# Binder substitutions against an Acidobacteriota nucleotidyltransferase domain-containing protein

The target is a nucleotidyltransferase domain-containing protein from Acidobacteriota.

Target sequence: MPAETYEKIVALCRKYRIRELSLFGSRVRGDFNDASDYDFLVDFFPDARIGLFEFSGIQIELQDMLGHRVDLVPKIGLKPIIKNRVLSEAKIIYEG

Starting minibinder: QSLKAIIIEILIALDEIFLYFMYNFNYDDDDDDDDDDDDLIYDLFWILMYIAKQLIQILRRSQ

Structure prediction before any mutation:
Amino acid sequence: MPAETYEKIVALCRKYRIRELSLFGSRVRGDFNDASDYDFLVDFFPDARIGLFEFSGIQIELQDMLGHRVDLVPKIGLKPIIKNRVLSEAKIIYEG
Amino acid sequence: QSLKAIIIEILIALDEIFLYFMYNFNYDDDDDDDDDDDDLIYDLFWILMYIAKQLIQILRRSQ
Repeated sequence: MPAETYEKIVALCRKYRIRELSLFGSRVRGDFNDASDYDFLVDFFPDARIGLFEFSGIQIELQDMLGHRVDLVPKIGLKPIIKNRVLSEAKIIYEG
Repeated sequence: QSLKAIIIEILIALDEIFLYFMYNFNYDDDDDDDDDDDDLIYDLFWILMYIAKQLIQILRRSQ
């Protein structure tokens, strides 16, 4: 990941009080194409109280930075059957 | 009541459901029952997030 993009992501994570942001899915596995989404796994500090508008704002800002569609997934939203696979492949981008 | 006002009211209601799932829904598969109900709850949460994202983008484009 380019250093400039990483610095923007760090600023975004601080703005929204993100505790951990990870990349997973095809962009991590390498089986993506130009149309592939970015899949991010997010975890917030307990006192952040992130609502729907803030959550969508993070998605939109990431899309603007990356130029691709972004799926932002909270850890609590992972289906149990895929949770271990997603967590094992995820690459941590930011820890607060 | 304009279309924008209706969309905003819908988003406010979805926001309450979203907050419930984020901060009050604590299933981490403690029961391990392999129950289809658990998959449905997660699927509904995904559909909620998808709908909300579409509505917010509509509001952004209409400004």

All structures and effects on binding are computed predictions, untested by experiment.

## The two helices and their connecting loop

Trial 1 combines F18Y, L19A, F25K and Y42I, and what they produce is weaker predicted binding. In the starting design, the first incumbent, binder Phe18 lies against target Gly51, Leu52 and Phe55, and binder Leu19 also meets Gly51. On helix 2, binder Tyr42 covers target Gly77 through Pro80, while Phe25 in the binder's loop has no lasting contact. Adding a hydroxyl beside nonpolar groups and shrinking packed side chains could both be costly, but the variant cannot be placed reliably on the target, so the cause is unresolved.

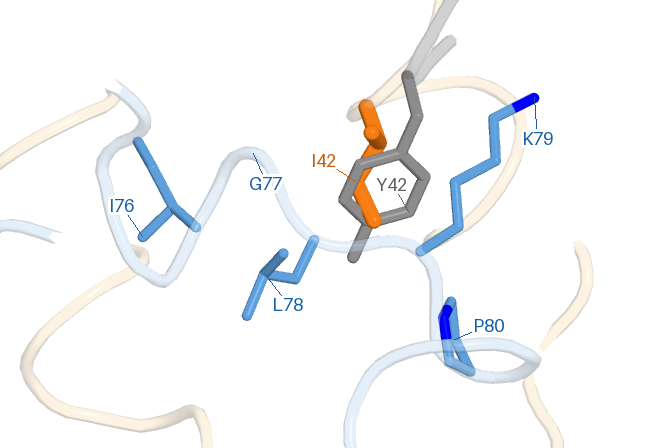
Y42I is shown with target Ile76 through Pro80, the old side chain in gray, the new in orange and target residues in blue. Throughout, dashed lines are the polar contacts of just the one model drawn; a bond that most other predictions lack is treated as absent in the text.

Trial 2 builds L19M, M22F, F25Y and D28E into the incumbent, and the variant is predicted to be the weaker binder. Binder Met22, on helix 1, originally nestles among target Phe44, Pro74 and Ile76. A rigid ring may fit there less well than flexible methionine, although no dependable structure emerges to separate this substitution from the others.

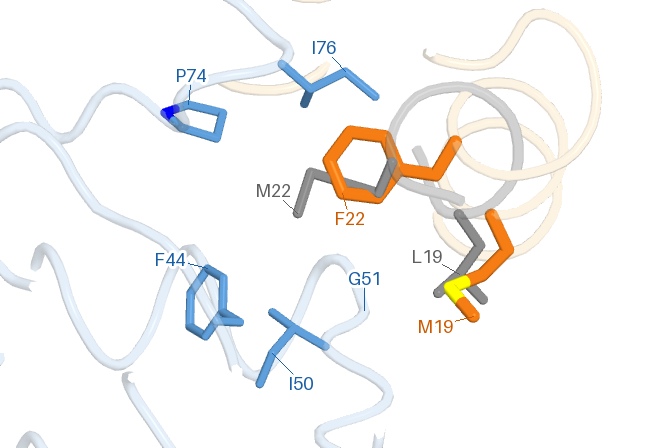
M22F and L19M appear with target Phe44, Ile50, Gly51, Pro74 and Ile76.

In trial 3, modeling suggests that M22L, Y23W and F25V greatly loosen binding. Binder Met22 changes again, now with Tyr23, which rests on target Arg49 and hydrogen-bonds to the backbone of target Ile50. Tryptophan lacks tyrosine's hydroxyl and may not preserve that bond, but the new contacts are too uncertain to read.

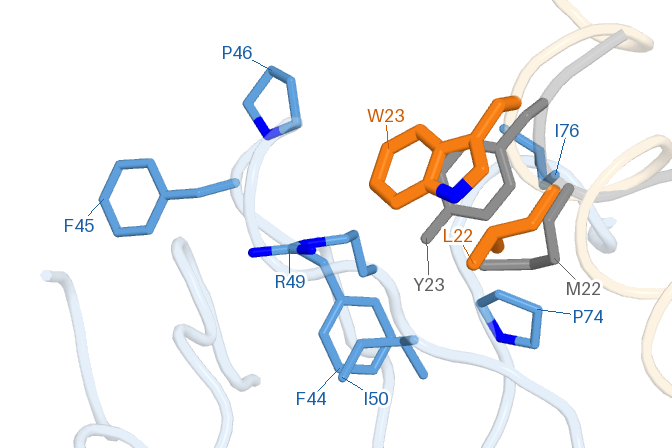
Y23W and M22L appear with target residues including Phe44, Arg49, Ile50, Pro74 and Ile76.

In the variant of trial 4, carrying D15E, Y23D, F45L and Q57Y, computed binding is weaker than in the incumbent. Binder Asp15, on helix 1, hydrogen-bonds to the backbone of target Leu52, a geometry that glutamate's extra methylene could upset. The binder also gives up the rings of Tyr23 and of Phe45, which lies on target Pro74 and Gly77. Without a trustworthy complex, any of these could be responsible.

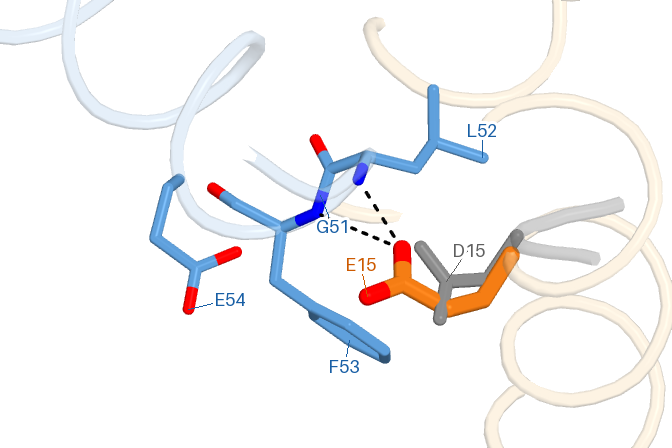
D15E appears with target Gly51, Leu52, Phe53 and Glu54.

Trial 5 introduces M49L and R60Y on helix 2, which appear neutral in the prediction. Binder Leu49 keeps methionine's nonpolar contact with target Phe55, while Tyr60 only grazes target Ile60, where arginine had packed. Binder Lys53 exchanges hydrogen bonds to target Gln63 and the Val70 backbone for bonding to Gln59. Gains and losses may balance, and the incumbent stays.

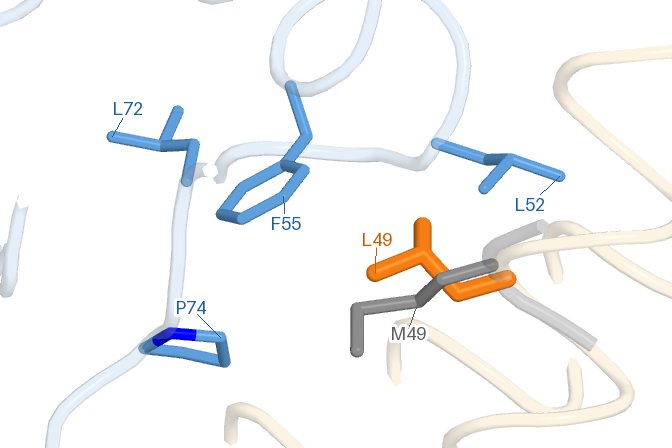
M49L appears with target Leu52, Phe55, Leu72 and Pro74.

What D28N produces in trial 6 is essentially unaltered predicted binding. Asp28 in the binder's loop only brushes target Lys83, and asparagine finds no steady partner. The charge seems to matter little, and the substitution is not kept.

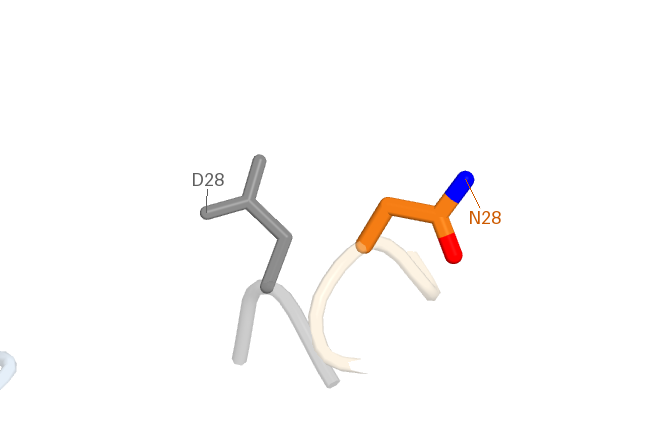
D28N is shown with the old binder laid onto the new pose and no target residue near enough to draw.

Trial 7 builds a variant with L19V, Y42V, M49I and I56S, predicted to be neither stronger nor weaker than the incumbent. The binder shifts: Val19 meets target Arg49 instead of Gly51, and Val42 retains target Gly77 through Lys79 but not Pro80. Binder Ile49 leaves target Phe55, and binder Ser56 loses isoleucine's contacts with target Phe53 and Ile60. New contacts may compensate, including a hydrogen bond from binder Asp15 to the backbone of target Phe53. The variant is set aside.

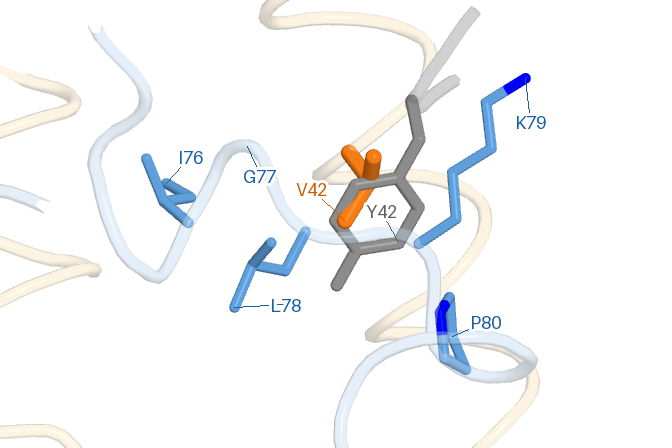
Y42V appears with target Ile76 through Pro80.

In trial 8, modeling suggests that D29L, Y42L and A52M loosen binding. Binder Ala52, on helix 2, sits against target Leu52, where methionine might be too bulky. Binder Asp29 has no regular partner, and losing the Tyr42 ring was tolerated in trial 7. Crowding is therefore plausible, though no reliable arrangement confirms it.

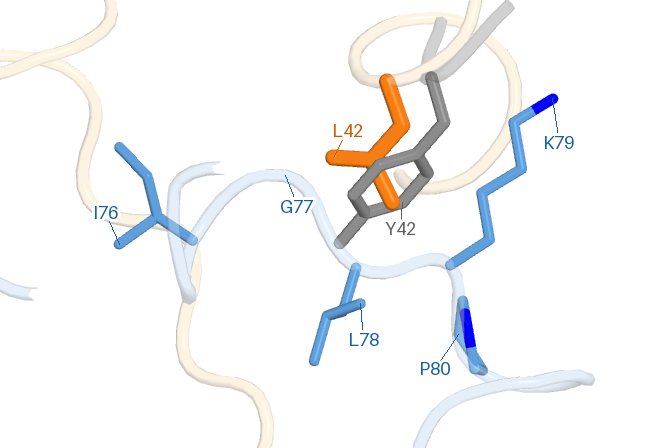
Y42L appears with target Ile76 through Pro80.

In the Y27P variant of trial 9, predicted binding is stronger than in the incumbent. Tyr27 in the binder's loop has no stable contact, whereas proline packs against target Ile76. Binder Phe21 also gains target Ile76 and Gly77, and binder Leu48 reaches target Leu52. Proline restricts the backbone and may settle the loop against this nonpolar surface. Y27P is carried forward.

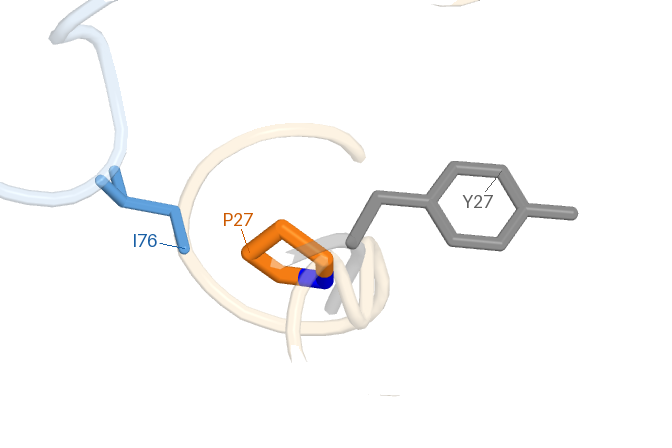
Y27P appears with target Ile76.

## The helical face around target Leu52 and Phe53

Trial 10 introduces D15E, F18L and A52E, which appear to compromise predicted binding severely. In the incumbent, binder Asp15, Phe18 and Ala52 all touch target Leu52. The substitutions lengthen a hydrogen-bonding side chain, remove a ring and put a charge beside a hydrophobic residue. Each could hurt, and the variant yields no credible pose to distinguish them.

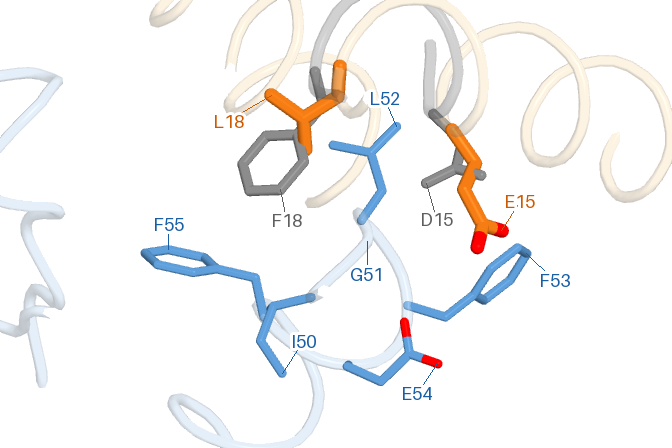
D15E and F18L appear with target Ile50 through Phe55.

What I12L, A52G and Q57E produce in trial 11 is tighter predicted binding. Binder Leu12 packs against target Phe53, which isoleucine only skimmed. Binder Glu57 turns glutamine's marginal contacts into packing with target Ile60 and a hydrogen bond to Gln63, while binder Gly52 touches target Leu52 more lightly than alanine did. Leucine's different branching and glutamate's hydrogen-bond acceptors may both help, but neither is isolated. All three substitutions enter the incumbent.

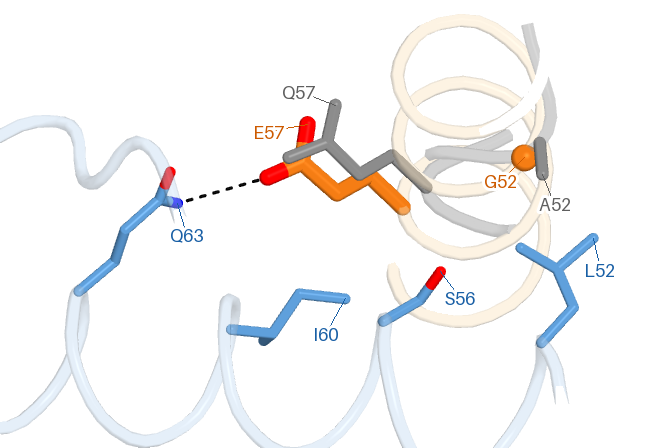
Q57E and A52G appear with target Leu52, Ser56, Ile60 and Gln63.

Trial 12 builds L11P, F18L and L19F into this incumbent, giving a variant expected to be much the weaker binder. Binder Leu11 normally rests on target Phe53, and proline, lacking a backbone amide hydrogen, may distort helix 1. The binder also loses the Phe18 ring and adds bulk beside target Gly51. No convincing complex forms in the model, and although F18L recurs from trial 10, it is not tested alone.

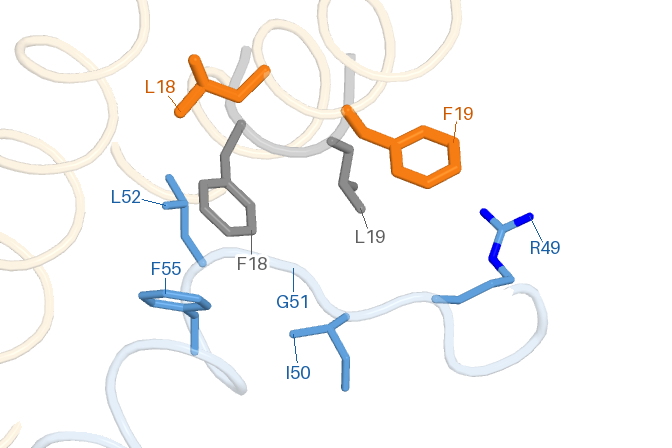
F18L and L19F appear with target Arg49, Ile50, Gly51, Leu52 and Phe55.

In trial 13, the modeled complex suggests that I56V and R60Y tighten binding. The smaller binder Val56 keeps target Phe53 and Ser56 but releases Ile60. Binder Tyr60 lies on that isoleucine, giving up arginine's salt bridge to target Asp64. Elsewhere, binder Asp39 pairs with target Lys79, binder Met49 leaves target Phe55, and binder Lys53 moves from target Gln63 to Phe55 and Gln59. Since R60Y was part of a neutral pair in trial 5, the gain may depend on valine or on the changed background. Both substitutions are kept.

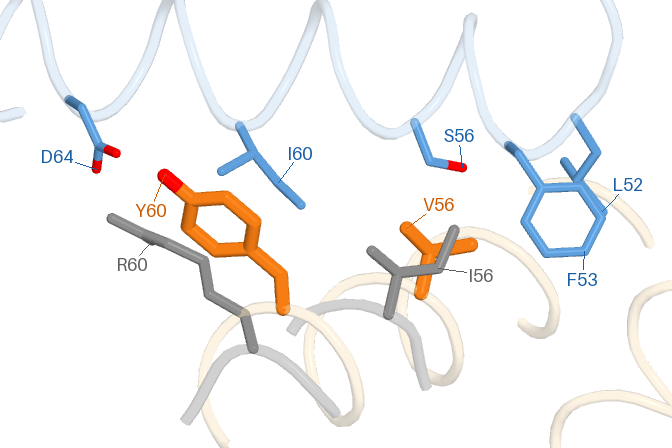
I56V and R60Y appear with target Leu52, Phe53, Ser56, Ile60 and Asp64.

In the D15N variant of trial 14, computed binding is about as strong as in the incumbent. Binder Asn15 preserves the hydrogen bond to the target Leu52 backbone and the packing against target Leu52 and Phe53. Length and hydrogen bonding thus seem more important here than charge, consistent with the setbacks in both glutamate variants. The incumbent retains aspartate.

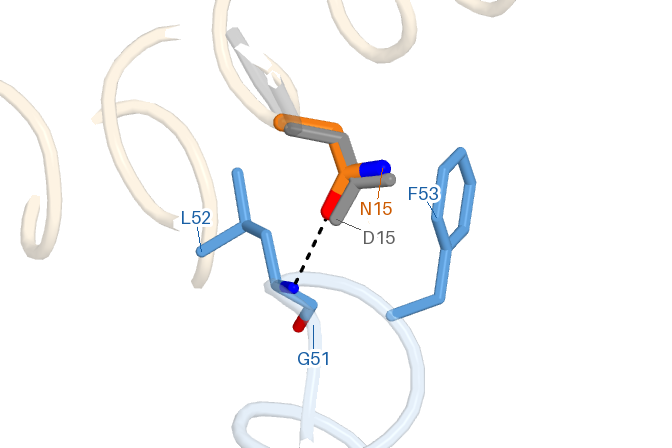
D15N appears with target Gly51, Leu52 and Phe53.

## The surface around target Pro74 and Lys79

Trial 15 makes M22L alone, which appears to compromise predicted binding severely. Binder Met22 packs against target Phe44 and Pro74, whereas leucine only skirts target Ile50 and Ile76. The disturbance spreads along helix 1: binder Leu12 and Asp15 lose packing with target Phe53, and Asp15 approaches the like charge of target Glu54. Methionine's long, unbranched chain probably reaches where leucine cannot, which may also help explain trials 2 and 3.

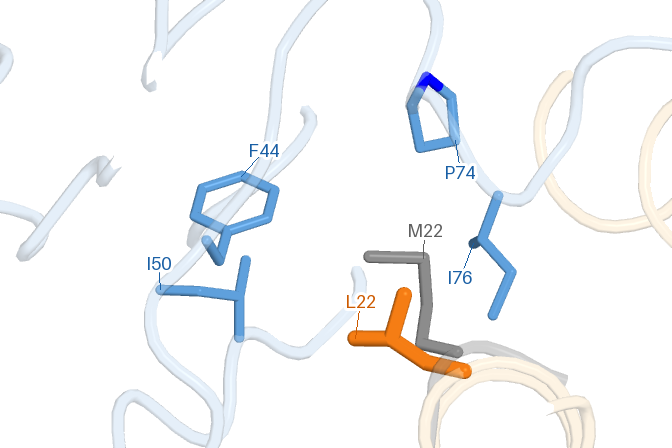
M22L appears with target Phe44, Ile50, Pro74 and Ile76.

What D15N, I17A, W46D and M49L produce in trial 16 is tighter predicted binding. Binder Leu49 adds target Phe55 to methionine's contact with Pro74, and binder Met22 regains target Ile76. Binder Asn15 keeps aspartate's contacts, and position 17 still has no steady partner. Binder Asp46 merely brushes target Lys79, surrendering tryptophan's packing with target Val73 and its hydrogen bond to the Gly77 backbone, and the binder's Asp39 salt bridge disappears. Better nonpolar packing may outweigh these losses, but D15N and M49L each featured in neutral trials, so the contacts do not fully explain the gain. All four are carried forward.

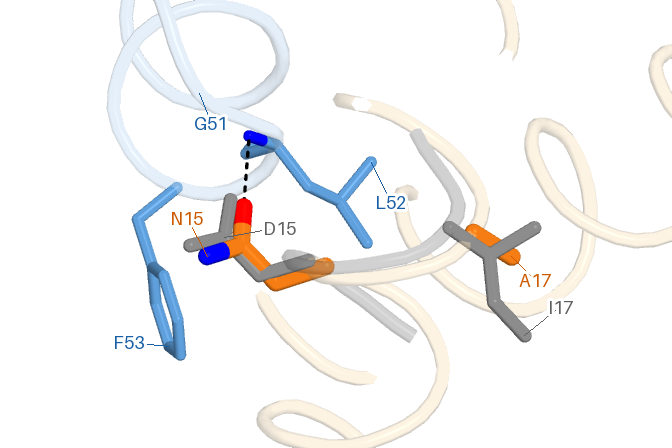
D15N and I17A appear with target Gly51, Leu52 and Phe53.

Trial 17 builds K4R and D39M into the incumbent, and the variant is predicted to be neither stronger nor weaker. Binder position 4 has no lasting contact with either side chain, and Met39 gains only a light touch on target Lys79 and Pro80. Binder Asp46 forms a salt bridge with that lysine, to no evident benefit. Neither substitution is kept.

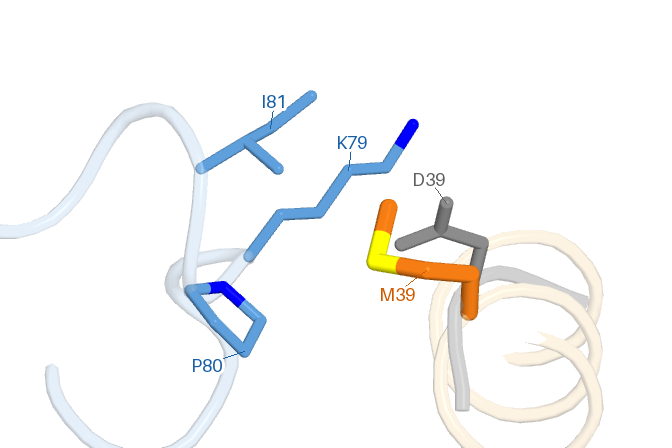
D39M appears with target Lys79, Pro80 and Ile81.

In trial 18, the modeled complex suggests that L11I, L14I, F45M and L49K loosen binding. Binder Ile11 keeps target Phe53, and Ile14 settles onto target Leu52. Binder Lys49 gains a salt bridge to target Asp71 and a hydrogen bond to the Leu72 backbone, but loses Pro74. Binder Met45 loses target Gly77, and Asn15 no longer packs against target Leu52 and Phe53. The lost packing, together with the cost of holding a charge beside target Phe55, may exceed the polar gains.

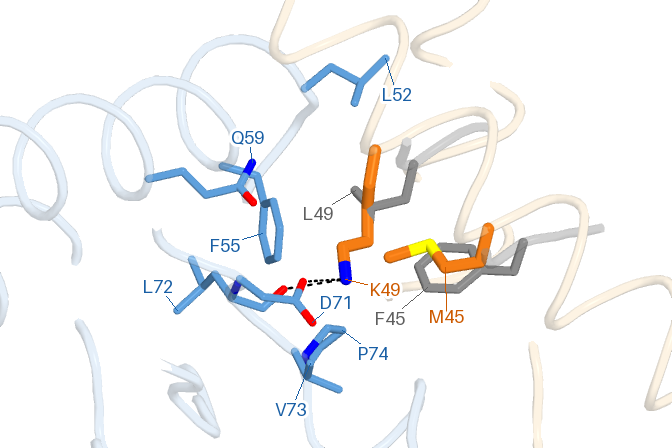
L49K and F45M appear with target residues including Phe55, Asp71, Leu72 and Pro74.

## The interface as a whole

The best design comes from trial 16 and is predicted to bind far better than the start. It carries I12L, D15N, I17A, Y27P, W46D, M49L, A52G, I56V, Q57E and R60Y.

Final sequence: QSLKAIIIEILLALNEAFLYFMYNFNPDDDDDDDDDDDDLIYDLFDILLYIGKQLVEILYRSQ

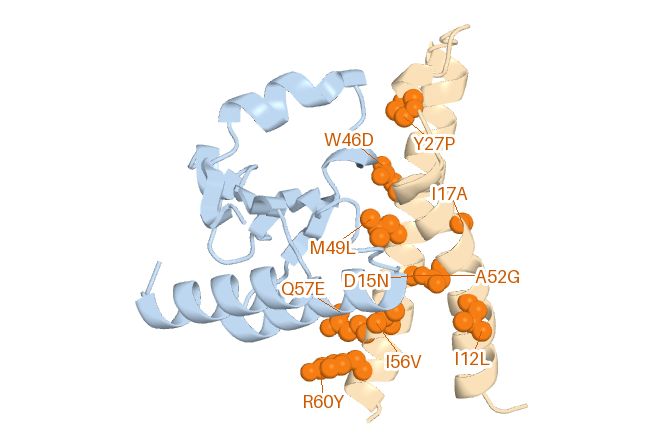
The final complex shows the target in pale blue, the binder in pale orange and side chains that differ from the start as orange spheres.

The predictions favor a binder that covers target Leu52, Phe53 and Phe55 with nonpolar side chains, here Leu11, Leu12, Phe18, Leu49 and Val56, and keeps its own position 52 small. Binder Phe21, Met22, Tyr42 and Phe45 cover the surface around target Pro74 through Pro80. Flexible methionine at 22 and proline at 27 have the clearest support, since single substitutions isolate them.

Around this core, the predictions favor a short hydrogen-bonding residue, aspartate or asparagine, at binder position 15, and retain Tyr23 against the target backbone. Binder Asp43, Lys53 and Arg61 form salt bridges with target Lys79, Asp71 and Asp64, respectively, while binder Glu57 hydrogen-bonds to target Gln63.

The clearest thing to avoid in the binder is leucine at 22. With less certainty, because they come in combinations, the predictions also disfavor proline within helix 1, glutamate at 15, replacement of Phe18, Tyr23 or Phe45, lysine at 49, and bulk or charge at 52.